# A Nanobody Against the Endonuclease VapC

Our target was VapC from Flavobacterium, an endonuclease that cleaves the initiator tRNA. The site we will look at has two parts. One runs from a helix into a loop and includes an asparagine, a glycine and a glutamate. The other is a helical face that mixes greasy side chains with charged ones.

Here is the target sequence: MNGNSIVLDTNIILYLLNGDEQLSAILSGMELFVSVISEIELLGYNGIGEDDKLKIKFFLSECSIISLDNEVKELSIKIKQKFKVKTPDAIIASTAIFFNLPLITADKGFEKISDLDLMIYQV

And here is the starting nanobody: QVQLQESGGGLVQAGGSLRLSCAVSGILVSKHYMYWYRQAPGKQRELVAIINPRGSTPYADSAKGRFTISRDNTKNTVYLQMDNLKPEDTAVYYCNAIKNGVEYWGQGTQVTVSS

Here is the predicted structure of the unmutated complex.
């Protein structure tokens, strides 16, 4: 039933914006979810140009952006305590877990998070 | 292998209209993000319009309400309809795509708007 929805890691968004054809085909027709942390990482990049800001904002406007609410925050704390992961990764993983959605990423570091329904994209 | 070729530029009086075309080979315009950019003399190149595979068409603020991006999938061509042109729209207009991390640009077409 929910096989048409997926959470994107920050780098997956960058690959899509760089015209990755295989990734675009995999995600075709899917409802795309993105943590607000990925939005901050993308738009907060030091030296980002105005055109890149517009491209990123447009892409994000077509996604469901998930805020860091209390429930995702509490889960992120538990994930960081249980697994040795960076704070942004804990939040992204917790977002996927809380919404019961798969996460697509190229980062194998997410594999240690046992509660996570993970799709590793090989670049 | 990816080639983009713009056409349709020219001289037009303020308030007039032009339609630019971008003939594309090596990628399908229906499956890729396609972009129009422009560069006025002495200014940085700026994004004007996007069309994505889903058909959504966002615009830069300077183009909103006056410019329309579209595509013809059978001709593998992207268009930019420019209405109510102003002298500040004078620029070289470029078509752009990215395939697997590589950017491709056309050679550009000059649009000149006289007052």

Both chains are numbered sequentially, so antibody numbering schemes do not apply. Every structure and every change in binding you will hear about was computed, and none was measured in the lab.

At the start, the binder's CDR3 lay along the target's Asn18, Gly19 and Glu21, while CDR2 gathered around target Phe58 and Glu62. CDR1 touched both parts of the site, and two framework residues, Tyr37 and Leu47, met the helix around target Lys55. Each variant carried one mutation of the running best, and we kept that mutation only if the prediction improved.

## The binder's three loops

Let's begin in CDR2 with Ser56→Leu. The binder's serine rested against target Phe58 and hydrogen-bonded to target Glu62. Set against the running best, this variant was predicted to be an equivalent binder. Leucine touched both residues without the hydrogen bond, while binder Arg54 picked up a salt bridge to Glu62, which may have offset the loss.

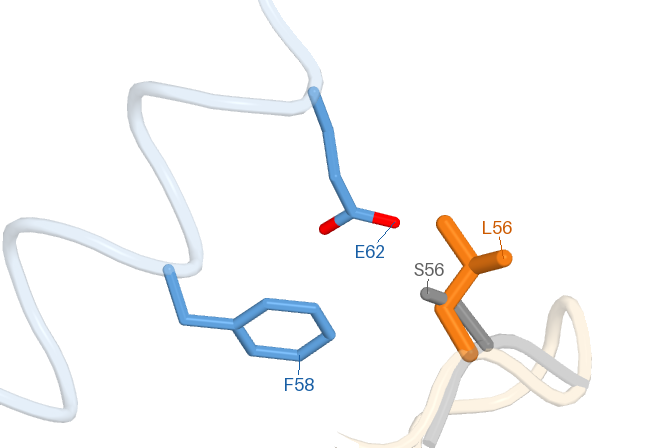
Ser56→Leu is shown beside target Phe58 and Glu62, with the old side chain in gray, the new one in orange and the target's residues in blue. Dashes in these pictures mark polar contacts in a single prediction; the text counts only contacts that most of the models share.

In CDR1, Tyr33→Leu replaced a ring that leaned on target Phe58. The variant probably bound far less strongly. The model could no longer place the binder with confidence, so we had no trustworthy new contacts to inspect, and the cause stayed unclear.

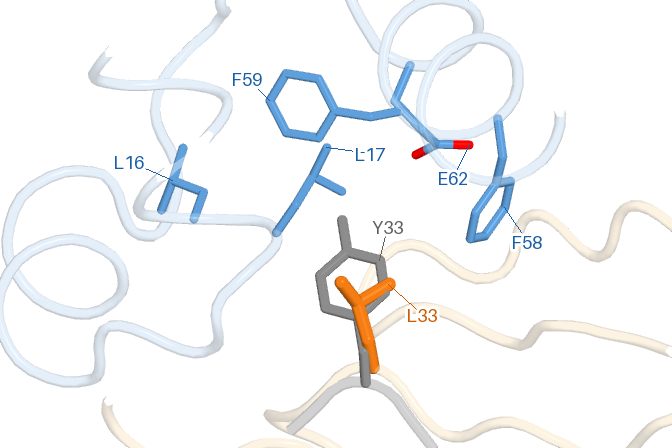
Tyr33→Leu is shown with target Leu16, Leu17, Phe58, Phe59 and Glu62.

Val102→Lys put a charge at a CDR3 position that had no lasting contact with VapC. Per the model, the mutation probably left recognition of the target intact. Lysine found no steady partner either, presumably because this position lay outside the interface.

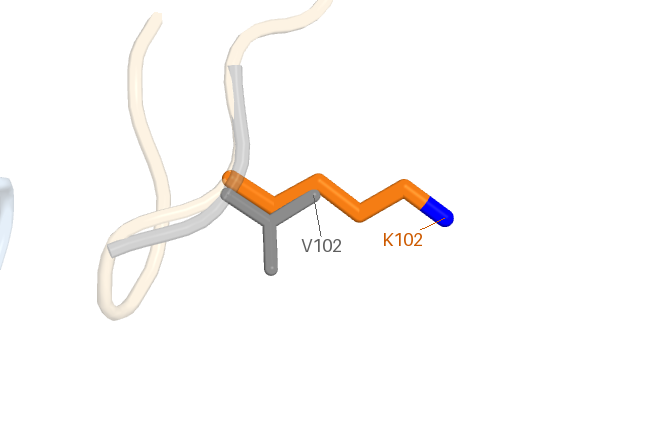
Val102→Lys is shown with no target residue near enough to draw.

Arg54→Lys, in CDR2, changed a residue that only grazed target Met30, Leu32 and Glu62. Once this variant was adopted, the binder was predicted to hold the target far more tightly, and Lys54 joined the running best. Lysine kept the positive charge and merely brushed Glu62. Perhaps the slimmer side chain fitted this edge more easily, but the contacts did not explain so large a gain.

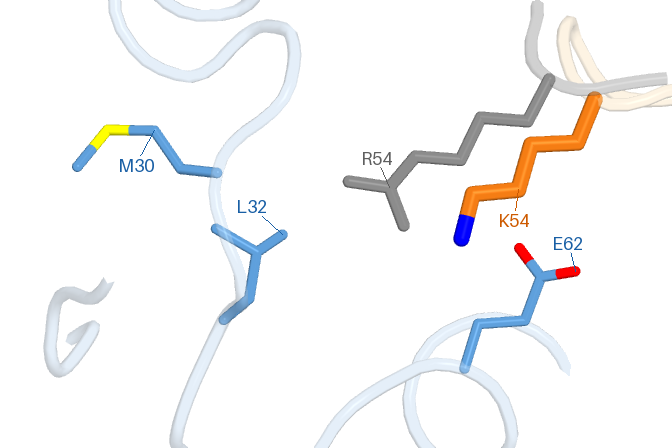
Arg54→Lys is shown with target Met30, Leu32 and Glu62.

Ser56→Arg returned to the serine that touched target Phe58 and Glu62. Compared with the running best, the variant was a stronger binder in the model, and we carried it forward. Arginine lay against both residues and formed a salt bridge with Glu62. A long side chain with a positive tip plausibly suited a ring next to an acid, though we could not assign the gain to charge alone.

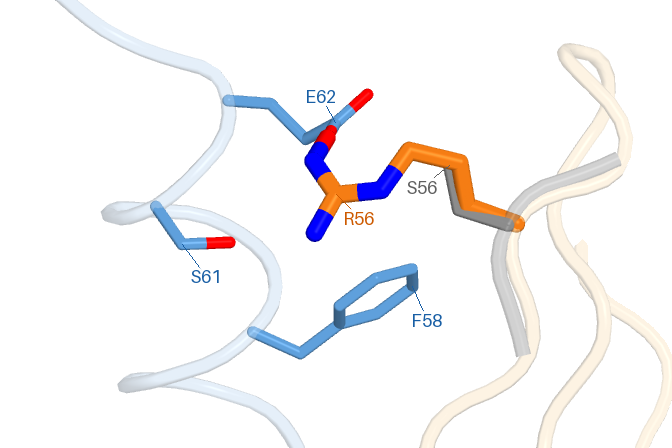
Ser56→Arg is shown with target Phe58, Ser61 and Glu62.

## Contacts with target Glu21, Asn18 and Lys55

His32→Asp altered a CDR1 residue that sat against target Glu21 and hydrogen-bonded to it. This variant probably bound much less strongly. Aspartate made no stable contact with the target. The likely reason is that we had traded a hydrogen-bond donor for a negative charge, right beside another negative charge.

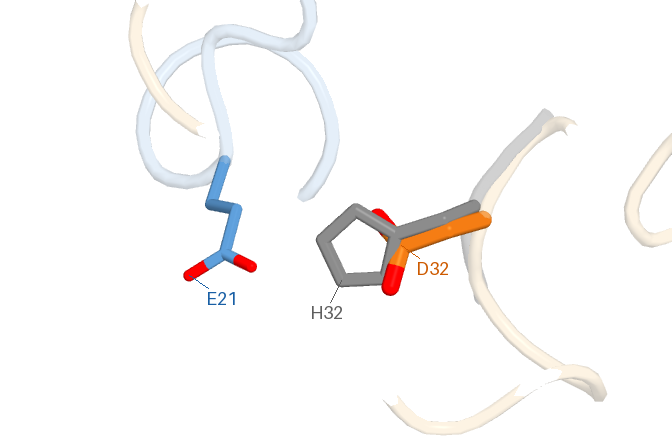
His32→Asp is shown beside target Glu21.

Gly101→Ala added a methyl group in CDR3, where the binder's backbone hydrogen-bonded to the backbone of target Asn18. According to the model, recognition was probably unaffected. Alanine kept the same bond, as you might expect for a contact that uses no side-chain atoms.

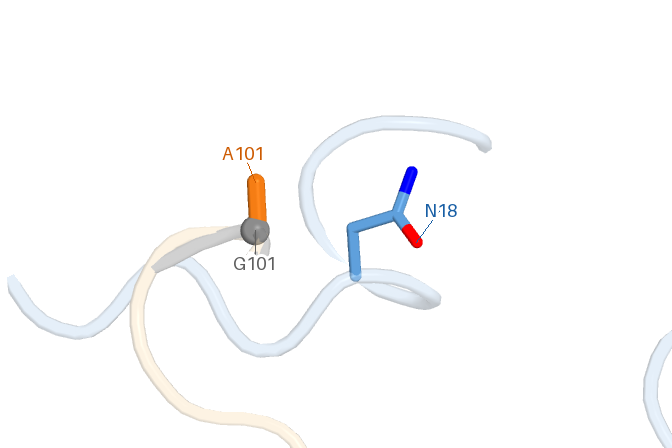
Gly101→Ala is shown beside target Asn18.

Tyr35→Asn took away a CDR1 ring that packed against target Lys55. With this mutation in place, the binder was predicted to hold the target far more loosely. Asparagine had no steady contact, and binder His32 also stopped packing against target Glu21. A broad ring can cover the hydrocarbon stem of a lysine, and the short amide probably could not reach it, which may have unsettled more of the loop.

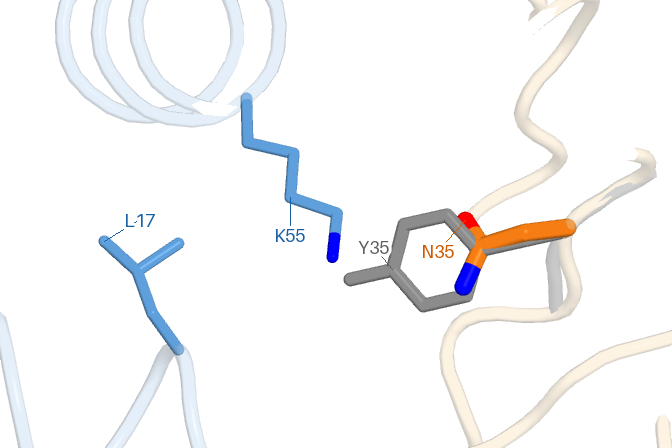
Tyr35→Asn is shown with target Leu17 and Lys55.

## Around target Phe58 and along CDR3

Pro58→Ala changed a CDR2 proline on the binder that touched the target's Phe58, the shared number being a coincidence. Against the running best, the variant was predicted to be a stronger binder, so Ala58 stayed. Alanine still touched the ring, and binder Asn52 actually lost its hydrogen bond to target Glu62. The contacts therefore offered no explanation, though removing proline's constraint may have let the backbone settle better.

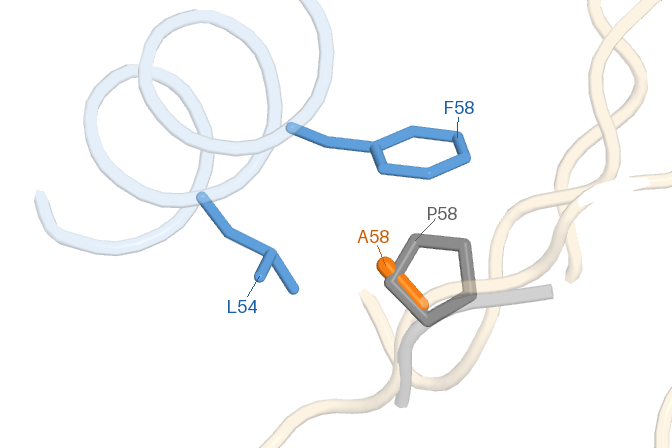
The binder's Pro58→Ala is shown with the target's Leu54 and Phe58.

Gly101→Ser revisited the glycine whose backbone paired with target Asn18. The variant probably bound as strongly as the running best. That backbone bond survived again, and the hydroxyl added no contact, suggesting that there was room here for a small side chain but little for it to do.

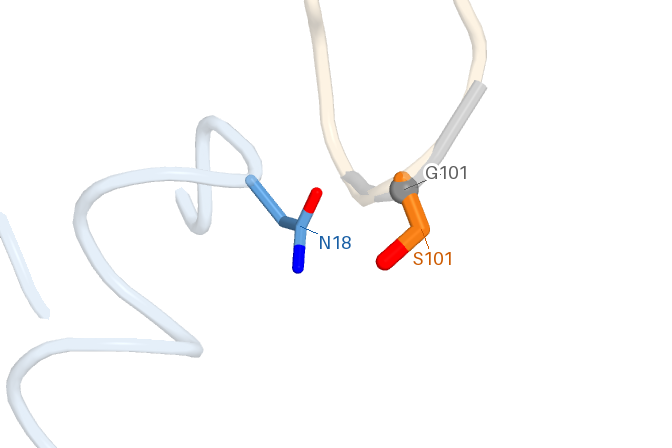
Gly101→Ser is shown beside target Asn18.

Tyr33→Phe removed only the hydroxyl from the ring that met target Phe58. Per the model, this probably preserved recognition. Phenylalanine made the same contact, although binder Asn100 no longer packed against target Glu21. The hydroxyl appeared to be dispensable.

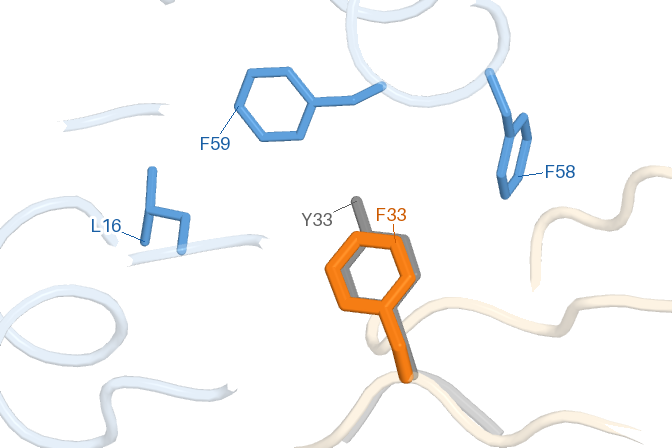
Tyr33→Phe is shown with target Leu16, Phe58 and Phe59.

Tyr59→Leu, in CDR2, replaced a residue that just skimmed target Leu54. With leucine there, the binder was expected to bind as before. The contact remained marginal, and binder Asn52 regained its hydrogen bond to target Glu62. Since the prediction improved when that bond went and held level when it returned, it was probably of little importance.

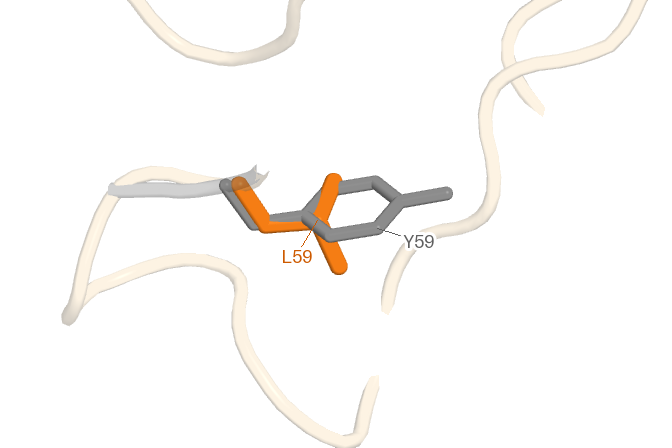
Tyr59→Leu is shown with no target residue close enough to appear.

## The acidic residues and the rim

Arg56→Asn shortened and neutralized the binder residue that touched target Phe58 and formed a salt bridge with Glu62. Set against the running best, the variant was an equivalent binder in the model. Asparagine touched both residues and hydrogen-bonded to Glu62, as binder Asn52 did once more. Those neutral bonds might have stood in for the salt bridge.

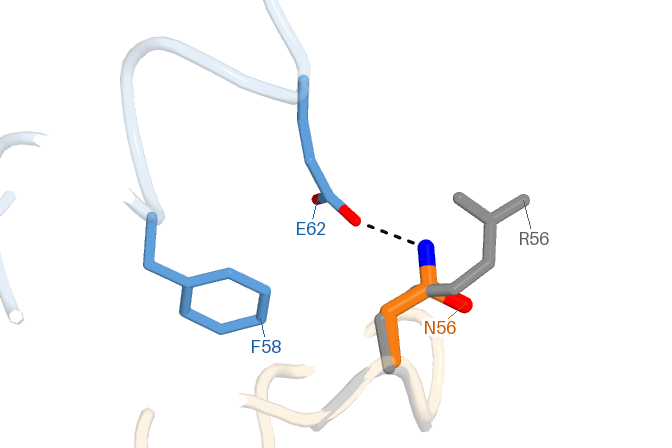
Arg56→Asn is shown with target Phe58 and Glu62.

Arg56→Leu gave that same salt-bridging position a purely nonpolar side chain. This variant probably bound just as strongly. Leucine packed against target Phe58 and Glu62 with no polar bond at all, so the salt bridge seemed unnecessary by this point. Notice that leucine had earlier matched serine, and now matched the arginine that beat serine. Binder positions 54 and 58 had changed in between, so the surroundings may have mattered.

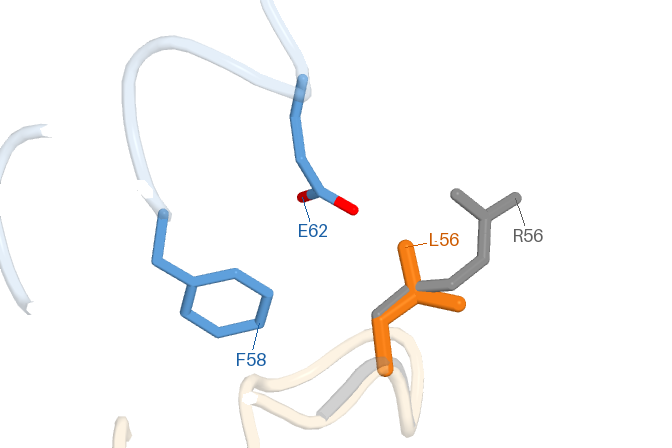
Arg56→Leu is shown with target Phe58 and Glu62.

His32→Lys put a positive charge where the binder's histidine had hydrogen-bonded to target Glu21. The model suggested that recognition probably remained intact. Lysine packed against Glu21, formed a salt bridge with it and hydrogen-bonded to the backbone of target Gly19, while binder Asn100 lost a hydrogen bond to Glu21. The gains and the loss may have cancelled. Taken with the aspartate result, this suggested that Glu21 accepted a donor or a cation as its partner, but not another acid.

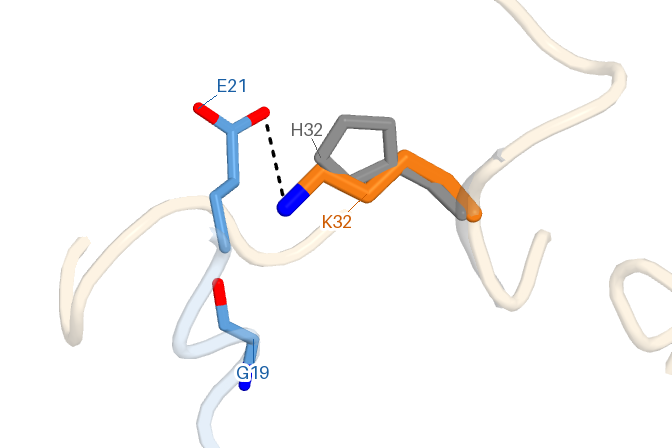
His32→Lys is shown with target Gly19 and Glu21.

Tyr59→Ile placed a branched side chain at the binder position that glanced off target Leu54. With this mutation, predicted binding was about as tight as before. Isoleucine hardly reached Leu54 either, so the position was probably too peripheral for these swaps to matter.

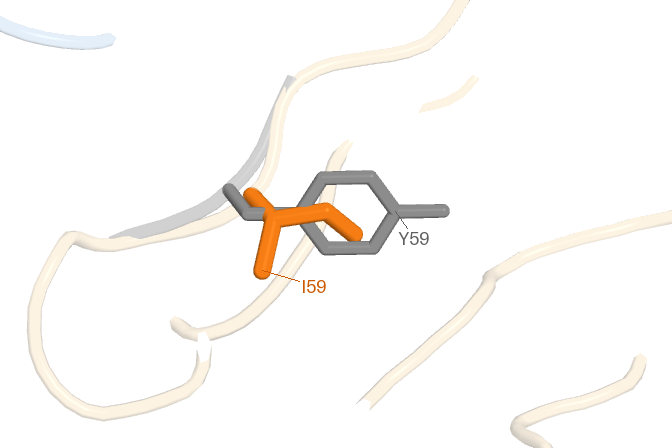
Tyr59→Ile is shown with no target residue within drawing range.

Arg56→Tyr offered an aromatic ring in place of the arginine that spanned target Phe58 and Glu62. Relative to the running best, the variant was predicted to be an equivalent binder. Tyrosine lost the salt bridge but lay against both residues. That packing, shared by arginine, asparagine and leucine, may have been all the position needed in this design.

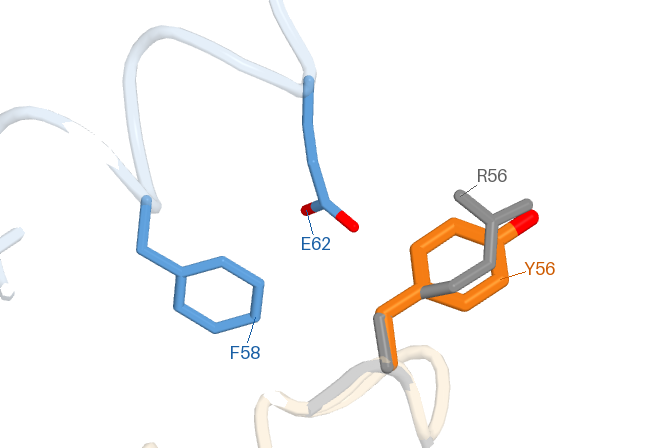
Arg56→Tyr is shown with target Phe58 and Glu62.

Ile98→Val trimmed one carbon from a CDR3 residue that rested on target Asn18. The variant probably bound with the same strength. Valine kept the contact, so the extra carbon seemed to contribute little.

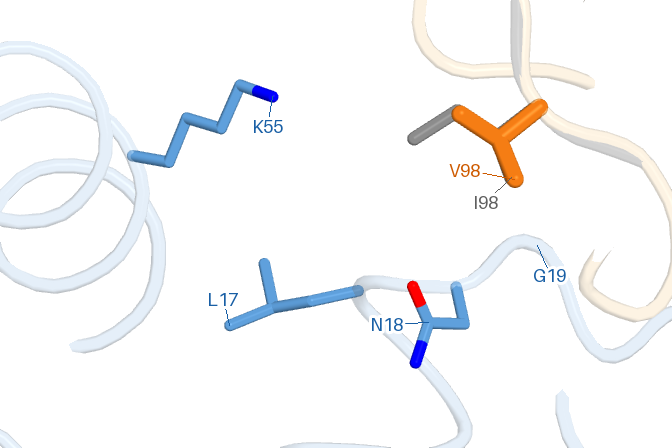
Ile98→Val is shown with target Leu17, Asn18, Gly19 and Lys55.

Tyr33→Asn exchanged the binder ring that touched target Phe58 for a small, polar amide. Per the model, recognition was probably left intact. Yet asparagine made no steady contact with the target, so the ring was apparently not essential here. The contacts could not tell us why leucine had fared so badly, although it was tested before the three CDR2 mutations were in place.

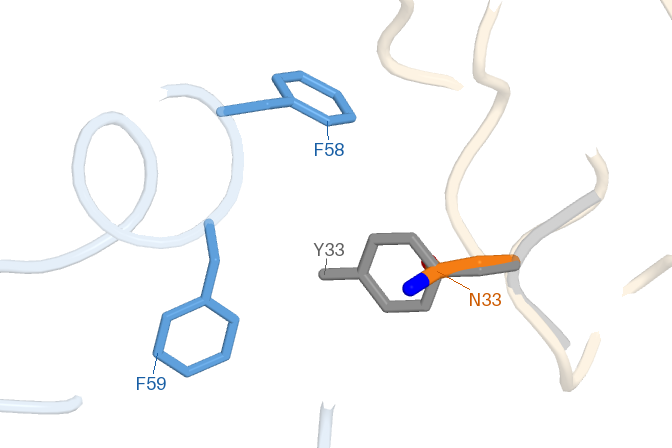
Tyr33→Asn is shown with target Phe58 and Phe59.

## What this target wants

The best design overall carried Arg54→Lys, Ser56→Arg and Pro58→Ala, all in CDR2. It was predicted to bind far more strongly than the starting nanobody, and its interface was modelled with confidence.

Here is its sequence: QVQLQESGGGLVQAGGSLRLSCAVSGILVSKHYMYWYRQAPGKQRELVAIINPKGRTAYADSAKGRFTISRDNTKNTVYLQMDNLKPEDTAVYYCNAIKNGVEYWGQGTQVTVSS

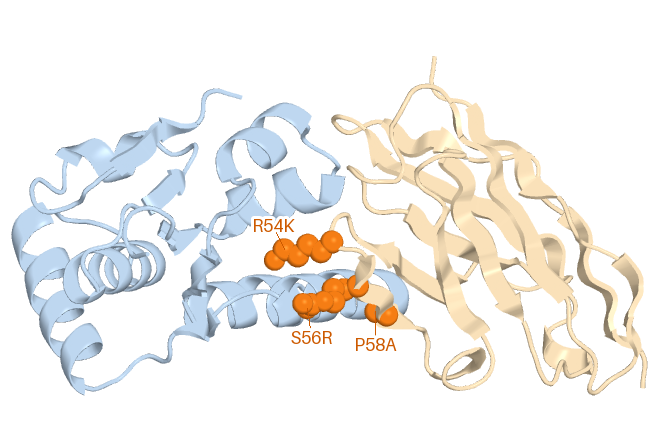
The whole final complex is shown with the target in pale blue, the binder in pale orange and the side chains that differ from the start as orange spheres.

So what did the predictions favor? Against target Lys55, they favored a large ring, tyrosine, at binder position 35. Facing target Glu21, they favored histidine or lysine at binder position 32. Binder Tyr37 and Leu47 also met Lys55, Ile50 and Asn52 touched Phe58, and Lys99 and Asn100 met Glu21, but these six were never varied, so their importance remained untested.

Around target Phe58 and Glu62, the predictions preferred lysine to arginine at binder position 54, and alanine to proline at binder position 58. Position 56 did better with arginine than with serine, though asparagine, leucine and tyrosine served equally well in the final design. Beside target Asn18, a backbone hydrogen bond persisted with glycine, alanine or serine at binder position 101, and either isoleucine or valine sufficed at 98. Binder positions 59 and 102 tolerated what we tried.

The predictions warned against an acid opposite Glu21, a short polar residue in place of Tyr35, and leucine at binder position 33, even though phenylalanine and asparagine passed there. They favored keeping the partners of Lys55 and Glu21 while refining CDR2, where a better predicted binder did not always have more hydrogen bonds or salt bridges.